Target, a bacterial oxidoreductase of the SDR family: MWPESNIRVNSICPGYIYTSAFVNSCNDLGLDEEKENARASAMHLLGRQGRPEEVAAAVAFLASDESSFMTGSDLVVDGGYLAR

Starting antibody Fv: VH: EVQLQQSGPELVQPGASVKISCKTSGYTSPYLVIHWVKQSHGKSLEWIGGIRIEDSYTSYKQSFKDKATLTVDKSSSTAYMELNSLTSEDSAVYYCATNSLKYWGQGTLVTVSA VL: DILLTQSPAILSVSPGERVSFSCRASQSVSNKLHWFQQRINGSPRLLIEYASTLASGIPSRFSGSGSGTDFTLTINSVESEDIADYYCQQSKQLPKTFGSGTKLEIK

Backbone model:
């Protein structure tokens, strides 16, 4: 542990993530969750929405010393959404 | 923190239209839905419909399909409701609210007078 | 449409008393029943979601119970700031519907 480490600041750019917010939005609009998941999934090269733990893993990496040379960057965790 | 700021009160004549705005801030999900709710004087709350900001997908209560039109401006995160062919029955406070009616705007008073 | 019937229309209690609000649905809404507070000239405020889950920032004196068709909101020790109208709302199916409300008065 380095007692005088500088603060690092990075961003995560997730794609669509299968969350309670997704489920609630389907309920709010009377949408079929399976059909909506298929629509959102098709927007990603990996053919699915991400999972919360997949984004959490990226957050943990950025918070750890394993990313000590990263600051001011955007870590894209989007299943290929932006590459389409 | 999520905030909803609605446009100010409207005094309009019967037969006119009015367009109410609801600007959102502090919410950054593609799953944001803005709901609209009517409250007539001394009456309960009535759901009008909802719209998803990301793609403008809209759901309406059947009784409001010919009365209300919901739209969004995605770039400003602002939802709109237009009420047409106004009558005294449309005089009410109109609220916008987020997903699951969790956060509410301050309300917009619409008064339709002869 | 799912009808929500709230009773009584008015509750009048003294500060510190326990009070319960009733909401009955015309068909099962499972746990998709929510409670809102609306103070005079205020916007509705979410108190309880999914029958029993306390919303963020809501005092612990509020609680909810029930499932299916019969639901209860309880304030275990009423305070003067609790003067308001209380509404139940279901999200089981569209259109979303609200009860007619119960007015809480404090003596």
């Amino acid at each position: 542990m380095w007692p005088e480490s500088n603060i690092r600041v990075n961003s995560i750019c997730p794609g669509y993530i299968y969350t309670s917010a997704f489920v609630n939005s389907c309920n709010d609009l009377g949408l079929d969750e399976e059909k909506e998941n298929a629509r959102a999934s098709a927007m990603h090269l990996l053919g699915r929405q991400g999972r919360p733990e997949e984004v959490a893993a990226a957050v943990a990496f950025l918070a750890s010393d394993e990313s000590s040379f990263m600051t001011g960057s955007d870590l894209v965790v989007d299943g290929g959404y932006l590459a389409r | 923190e999520v905030q909803l700021q609605q446009s100010g009160p409207e005094l309009v004549q019967p037969g006119a239209s009015v367009k109410i705005s609801c600007k959102t801030s502090g919410y950054t999900s593609p799953y944001l839905v803005i709901h609209w709710v009517k409250q007539s004087h001394g009456k309960s709350l009535e759901w009008i419909g909802g719209i998803r900001i990301e793609d403008s997908y809209t759901s309406y209560k059947q009784s409001f399909k010919d009365k209300a039109t919901l739209t969004v401006d995605k770039s400003s995160s602002t939802a709109y409701m237009e009420l047409n062919s106004l009558t005294s029955e449309d005089s009410a406070v109109y609220y916008c609210a987020t997903n699951s009616l969790k956060y509410w705007g301050q309300g917009t008073l619409v008064t339709v007078s002869a | 449409d799912i009808l929500l019937t709230q009773s009584p229309a008015i509750l009048s209690v003294s500060p510190g008393e326990r009070v319960s609000f009733s909401c009955r649905a015309s068909q099962s809404v499972s746990n998709k029943l929510h409670w809102f507070q609306q103070r005079i000239n205020g916007s509705p405020r979410l108190l309880i979601e999914y029958a029993s889950t306390l919303a963020s920032g809501i005092p612990s004196r509020f609680s909810g119970s029930g499932s299916g068709t019969d639901f209860t909101l309880t304030i275990n020790s009423v305070e003067s700031e609790d003067i308001a109208d209380y509404y139940c709302q279901q999200s089981k199916q569209l259109p979303k519907t609200f009860g007619s409300g119960t007015k809480l008065e404090i003596k």

The site centered on a mostly helical stretch of the target from A21 to L29, flanked by Y16 in a loop and by E36 and R39 in a later helix. The VH loops made most of the starting contacts, while VL met N24, N27, D28 and L29. Antibody residues are marked VH or VL and numbered sequentially along each chain, and unmarked residues belong to the target.

All structures were predicted, and each outcome came from comparing modelled interfaces rather than from measurement. The template was the best design at any given point, beginning with the starting Fv.

## VH S100R/VL K92A

The VH S100R/VL K92A variant was expected to bind about as well as the template. VH S100, in CDR-H3, hydrogen-bonded to D28 through its backbone, so arginine could keep that bond while adding packing against N24. VL position 92 had no consistent contact with either side chain. Elsewhere, VH N99 gained a hydrogen bond to D28 and VL K96 lost its salt bridge to it. Neither swap was kept.

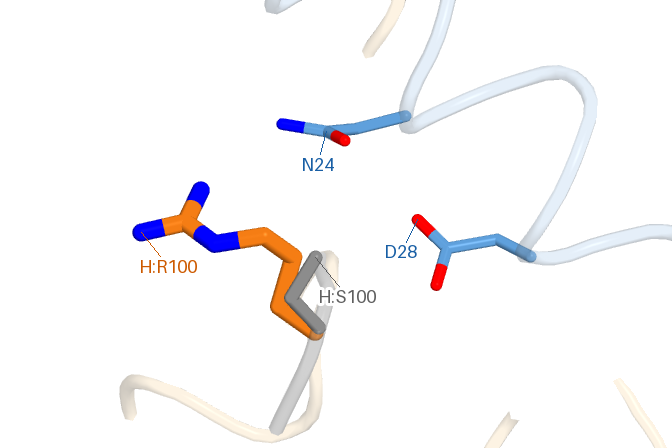
VH S100R beside N24 and D28, with the old side chain gray, the new one orange and target residues blue. In every panel, a dashed line is a polar contact in that particular model; the text follows the consensus of the predictions, so the two can differ.

## VH Y31L

VH Y31L left the predicted binding essentially unchanged. The CDR-H1 tyrosine had lain against Y16, A21 and F22 and hydrogen-bonded to Q49. Leucine lost that bond but covered the same largely hydrophobic patch and reached S25, while VH E54 and VH D55 formed salt bridges to R39. An aromatic ring was apparently not required to occupy the patch. The template stayed.

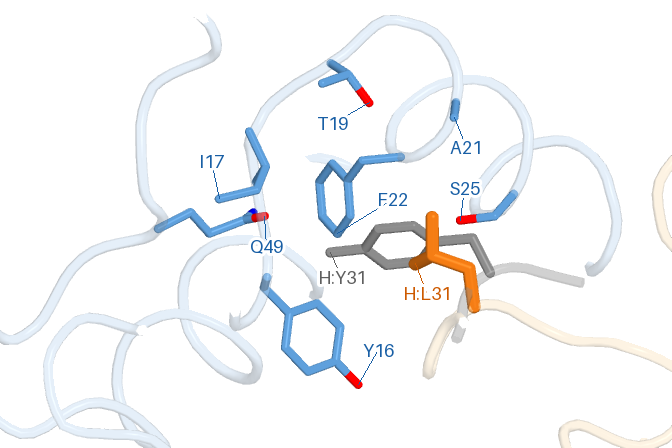
VH Y31L near Y16, A21, F22, S25 and Q49.

## VH H35F

With VH H35F, the Fv was expected to be neither a stronger nor a weaker binder. The CDR-H1 histidine had both touched and hydrogen-bonded to D28, whereas phenylalanine could only pack there. VH N99 picked up a hydrogen bond to D28, which may have compensated, although the bond from the VH S100 backbone also went. Histidine was retained.

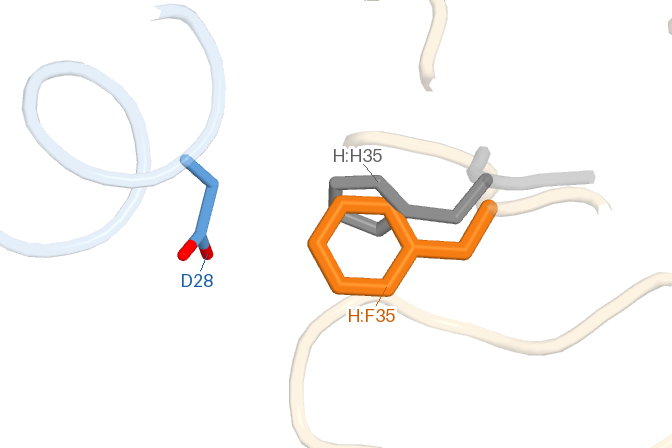
VH H35F next to D28.

## VL L94T

VL L94T also made no real difference to expected binding. The CDR-L3 leucine had rested on D28 and L29, and the shorter threonine only grazed the stretch from N27 to G30. VL K96 traded its D28 salt bridge for a hydrogen bond to the N27 backbone. The leucine's packing seemed dispensable, but the swap offered no gain and was dropped.

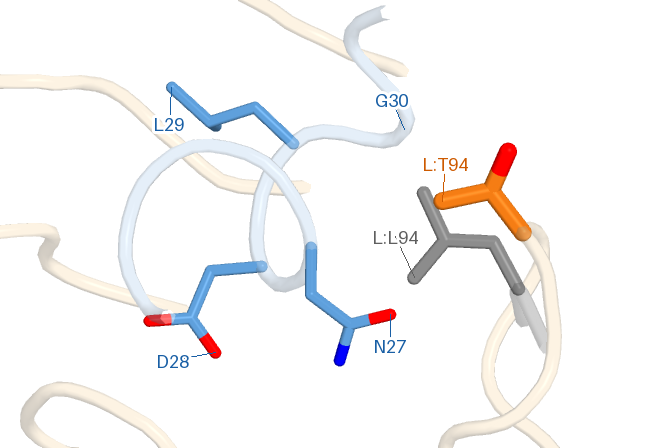
VL L94T alongside N27, D28, L29 and G30.

## VH G50Y

The VH G50Y variant came out level with the template in predicted binding. Glycine in CDR-H2 had hardly reached L29, while tyrosine packed against it and hydrogen-bonded to its backbone. The pose shifted, however, and VH Y31 came away from A21, F22 and Q49. The added bulk probably bought contact in one place at the expense of another, and the template was unchanged.

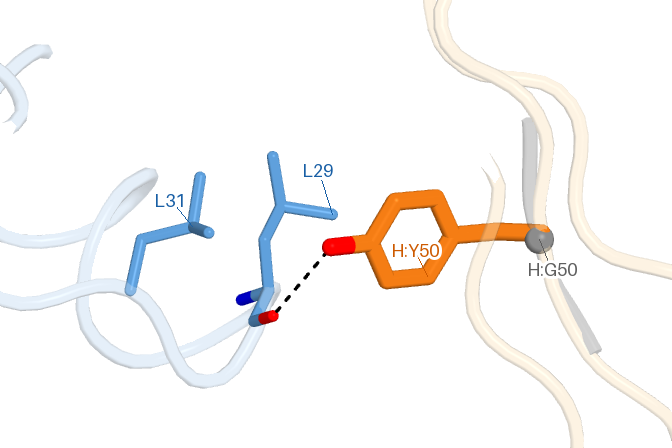
VH G50Y near L29 and L31, with the old binder laid onto the new pose.

## VH R52T

VH R52T was expected to be a far weaker binder. The CDR-H2 arginine had packed against L29 and formed a salt bridge with E36, despite lying near the like charge of R39. With threonine there was no reliable pose, so new contacts could not be read. A short, neutral side chain presumably could not replace the arginine's reach and charge. Arginine stayed.

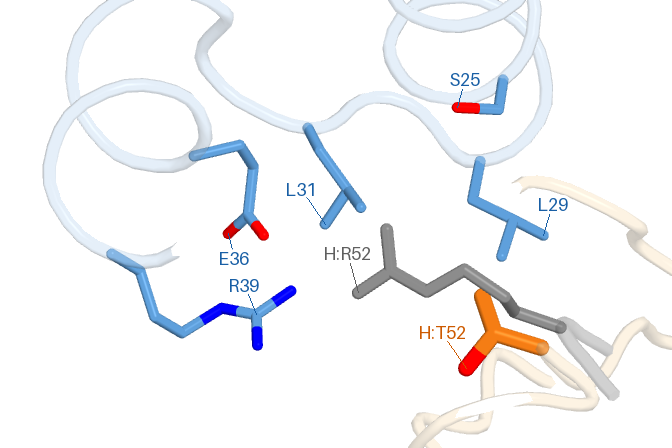
VH R52T with S25, L29, L31, E36 and R39.

## VH S59I/VL L94Q

Pairing VH S59I with VL L94Q gave a variant expected to match the template. Isoleucine in CDR-H2 packed on L29, as serine already had. At VL position 94, glutamine exchanged packing on D28 and L29 for a hydrogen bond to the D28 backbone, and the VL K96 salt bridge again disappeared. That position seemed to tolerate polar and nonpolar residues alike. Neither swap went forward.

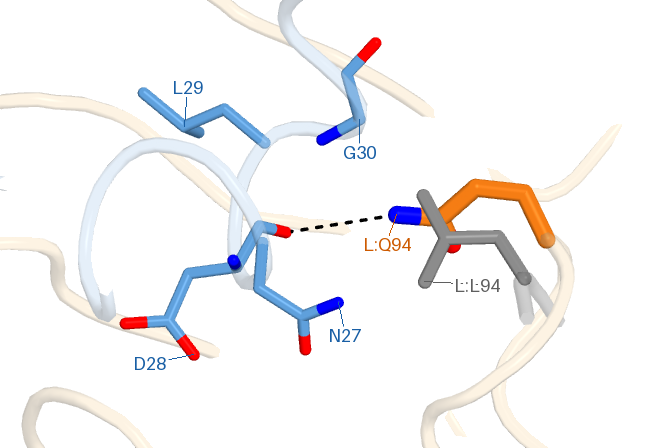
VL L94Q beside N27, D28, L29 and G30.

## VH S59N

For VH S59N alone, predicted binding held steady. Asparagine preserved the serine's contact with L29 and added a hydrogen bond to the L29 backbone. Such a bond may do little more than repay the cost of taking water from both partners. The swap was set aside.

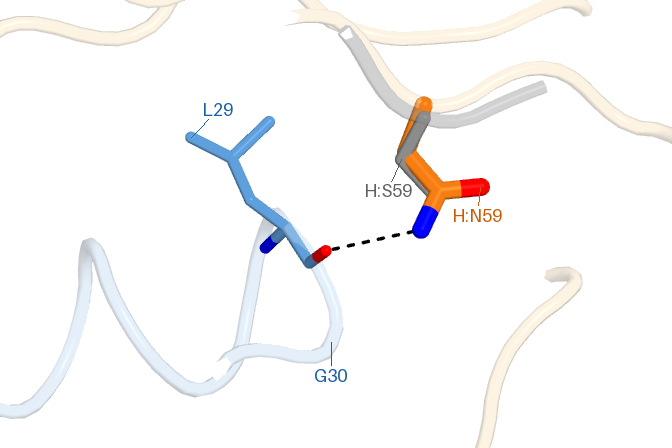
VH S59N next to L29 and G30.

## VH Y31W

VH Y31W was expected to be a stronger binder. Tryptophan kept the packing on Y16, A21 and F22, extended it to A40, and hydrogen-bonded to the I17 backbone in place of Q49. VH D55 also gained a salt bridge to R39. The I17 bond and that bridge had each appeared in earlier variants without benefit, so the likelier explanation was that the broad indole filled the patch better than tyrosine or leucine. This variant became the template.

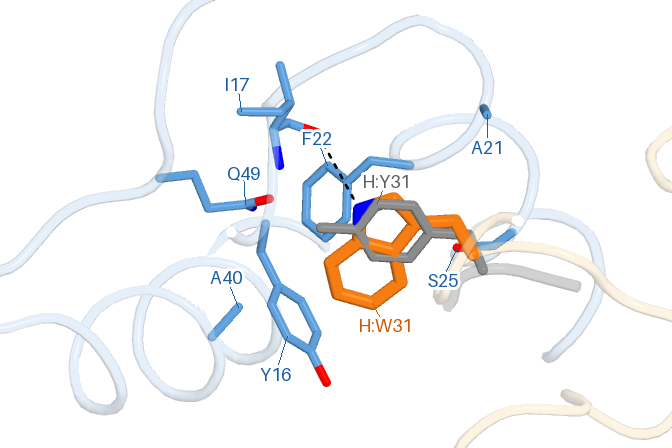
VH Y31W among Y16, I17, A21, F22, A40 and Q49.

## VH H35N/VL A55L

Adding VH H35N/VL A55L again gave what was expected to be a stronger binder. Asparagine kept the hydrogen bond to D28 without the histidine's packing, and VH S100 gained packing against N24. VL position 55, in CDR-L2, had no lasting target contact before or after. A compact amide may suit the D28 carboxylate, but the contacts did not clearly explain the gain, and neither swap was tested alone. Both entered the template.

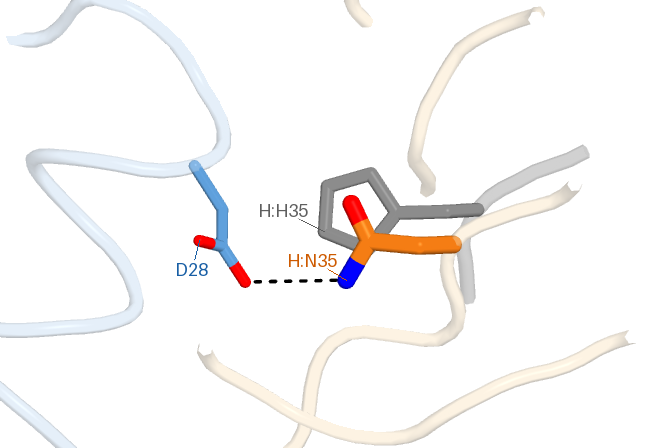
VH H35N next to D28.

## VH S100V

The VH S100V variant was expected to be a weaker binder. In this template, the serine hydrogen-bonded to N24 as well as packing on it. Valine kept the packing and the backbone bond to D28 but had no hydroxyl to offer N24. VL Y50 bonded to N24 instead, and VL S91 lost its backbone bond to N27. Since arginine had been tolerated in the starting Fv, the trouble may have been a nonpolar, branched side chain in polar surroundings. Serine was kept.

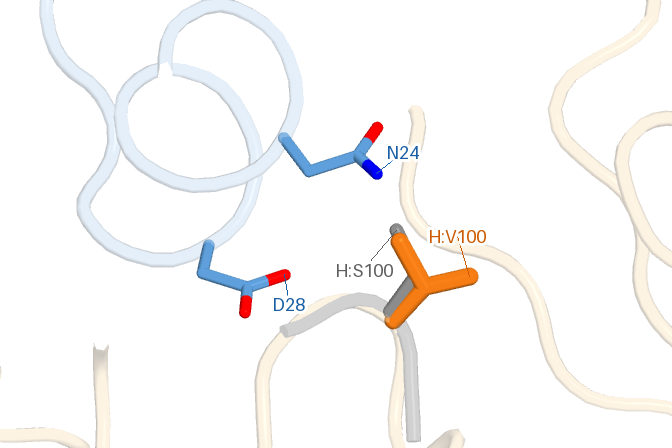
VH S100V beside N24 and D28.

## VL K32Y

No appreciable change in binding was predicted for VL K32Y. The CDR-L1 lysine had only brushed N27, and tyrosine made no persistent contact. Hydrogen bonds appeared from VL Y50 to N24 and from VL K96 to N27, without evident benefit. The position looked peripheral, and the swap was not adopted.

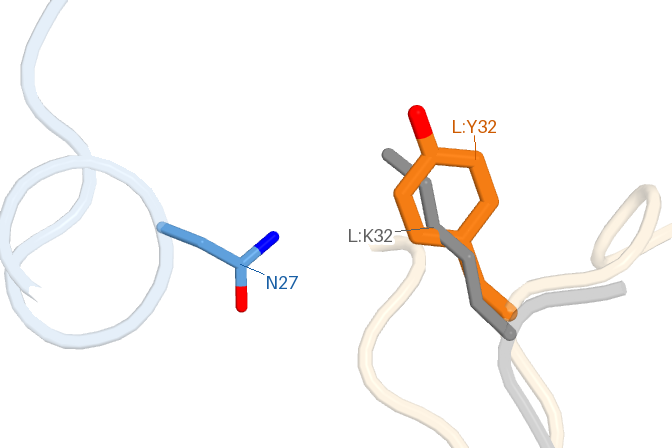
VL K32Y near N27.

## VH P30F

With VH P30F, the Fv was expected to be a stronger binder. Proline in CDR-H1 had touched only Y16, whereas phenylalanine spread across G15, Y16 and Y81, and the neighboring VH W31 gained contact with S25. A flat ring is well suited to lying against tyrosines and the exposed backbone of a glycine, and this wider coverage probably accounted for the gain. The swap joined the template.

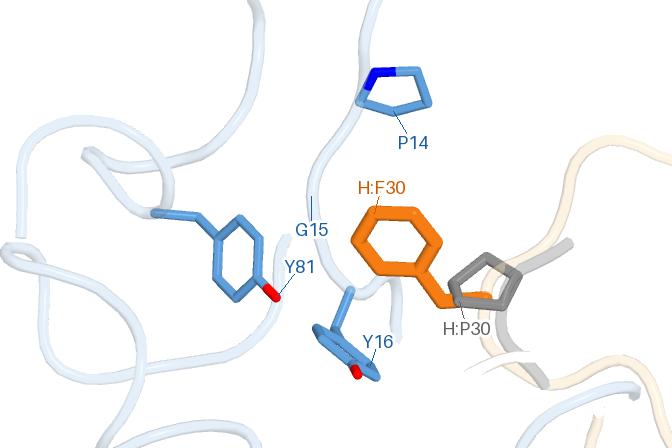
VH P30F with P14, G15, Y16 and Y81.

## VH G50T/R52P

VH G50T/R52P was expected to be a weaker binder than the new template. Threonine added packing on D28 and L29 and a hydrogen bond to the D28 backbone. Proline still touched L29 but could not form the E36 salt bridge. VL L94 also came off D28 and L29, and VH W31 off S25. Given the VH R52T result, losing arginine was the likelier cause, though the two swaps were not separated. Both were discarded.

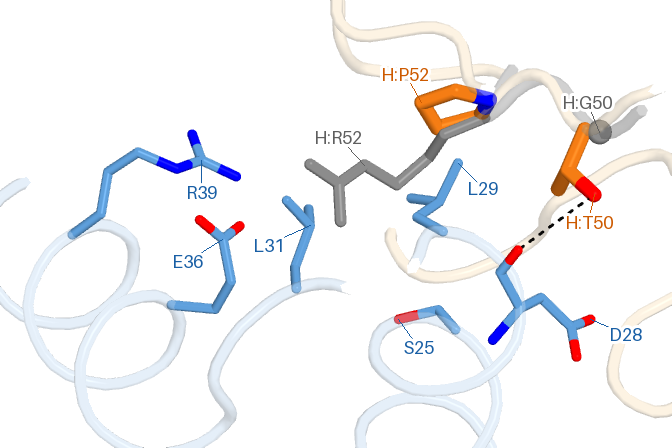
VH G50T/R52P near D28, L29, E36 and R39.

## VL Y50H

After VL Y50H, expected binding was much the same. The CDR-L2 tyrosine had hydrogen-bonded to N24 in the starting Fv but only skimmed it in this template, and histidine made no stable contact. There was apparently little to lose here, and the template stood.

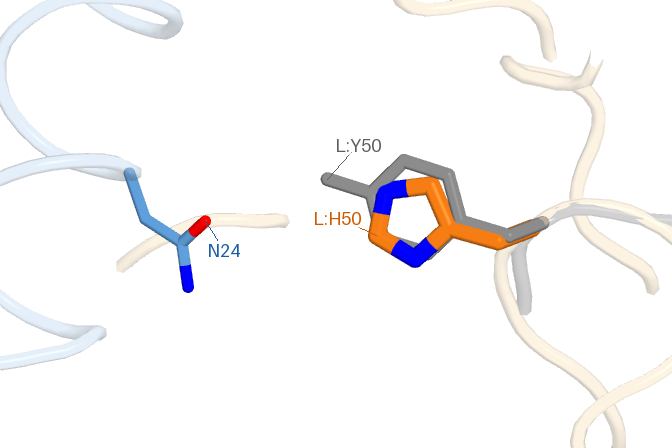
VL Y50H near N24.

## VH F30M/R52Y

The VH F30M/R52Y variant was expected to be a much weaker binder. Methionine reached G15, Y16 and Y81, as phenylalanine had. Tyrosine maintained the packing on L29 but gave up the salt bridge to E36, and VH W31 lost contact with S25. This suggested that bulk against L29 could not stand in for the arginine's charge, although methionine may have added to the loss. Neither swap was kept.

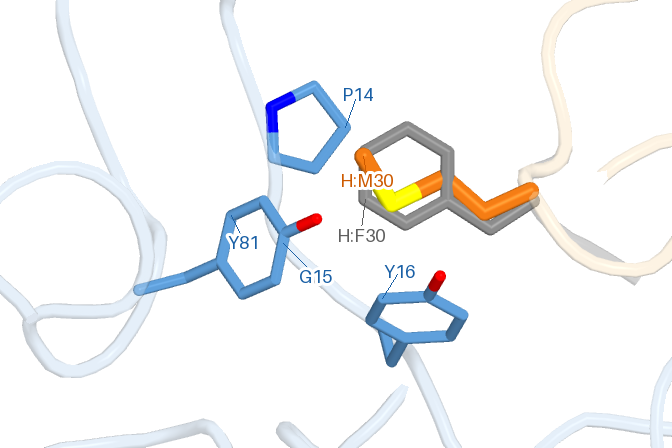
VH F30M with P14, G15, Y16 and Y81.

## VH F30T/N99T

Combining VH F30T and VH N99T yielded what was expected to be a weaker binder. At VH position 30, threonine lost G15 and Y81 and scarcely met Y16. In CDR-H3, the other threonine packed on N24 but lacked the asparagine's hydrogen bond to the A21 backbone. VH W31 also let go of S25 and Q49. Losing the ring's coverage was a plausible cause, but either swap could have contributed, and the template was retained.

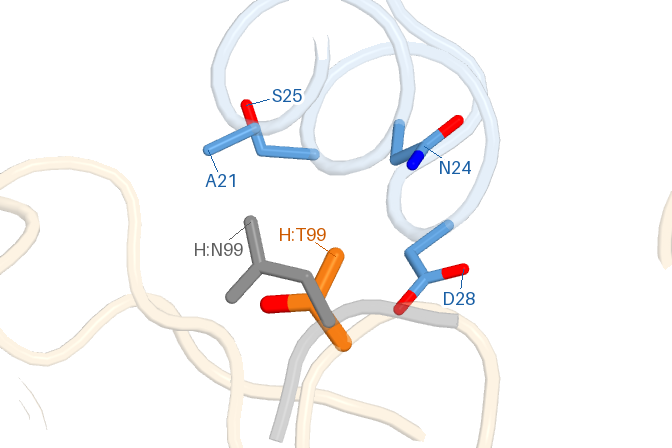
VH N99T near A21, N24, S25 and D28.

## The resulting design

The best design carried VH P30F/Y31W/H35N and VL A55L. It had a confidently modelled interface and was expected to be a far stronger binder than the starting Fv.

Its sequence: VH: EVQLQQSGPELVQPGASVKISCKTSGYTSFWLVINWVKQSHGKSLEWIGGIRIEDSYTSYKQSFKDKATLTVDKSSSTAYMELNSLTSEDSAVYYCATNSLKYWGQGTLVTVSA VL: DILLTQSPAILSVSPGERVSFSCRASQSVSNKLHWFQQRINGSPRLLIEYASTLLSGIPSRFSGSGSGTDFTLTINSVESEDIADYYCQQSKQLPKTFGSGTKLEIK

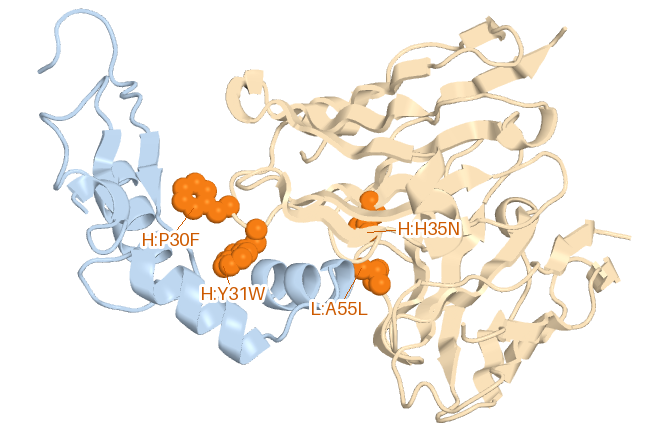
The whole final complex, with the target pale blue, the binder pale orange and side chains that differ from the start as orange spheres.

The predictions favored large aromatic side chains in CDR-H1: phenylalanine at VH position 30 over G15, Y16 and Y81, and tryptophan at VH position 31 across Y16, A21, F22 and A40. They also favored keeping VH R52, whose long, positively charged side chain lay against L29 and paired with E36.

Around N24 and D28, the models favored small polar residues, with VH S100 bonding to N24 and VH N35 to D28, although the latter's benefit could not be separated from VL A55L. VH N99 bonded to the A21 backbone, VH V33 and VH Y57 helped cover L29, and VL K96 paired with D28. The swaps tried at VH position 59 and VL positions 32, 50, 92 and 94 brought no predicted gain.

The changes to avoid, on these predictions, were replacing VH R52 with a neutral residue, putting valine at VH position 100 and, less certainly, shrinking VH F30 or disturbing VH N99.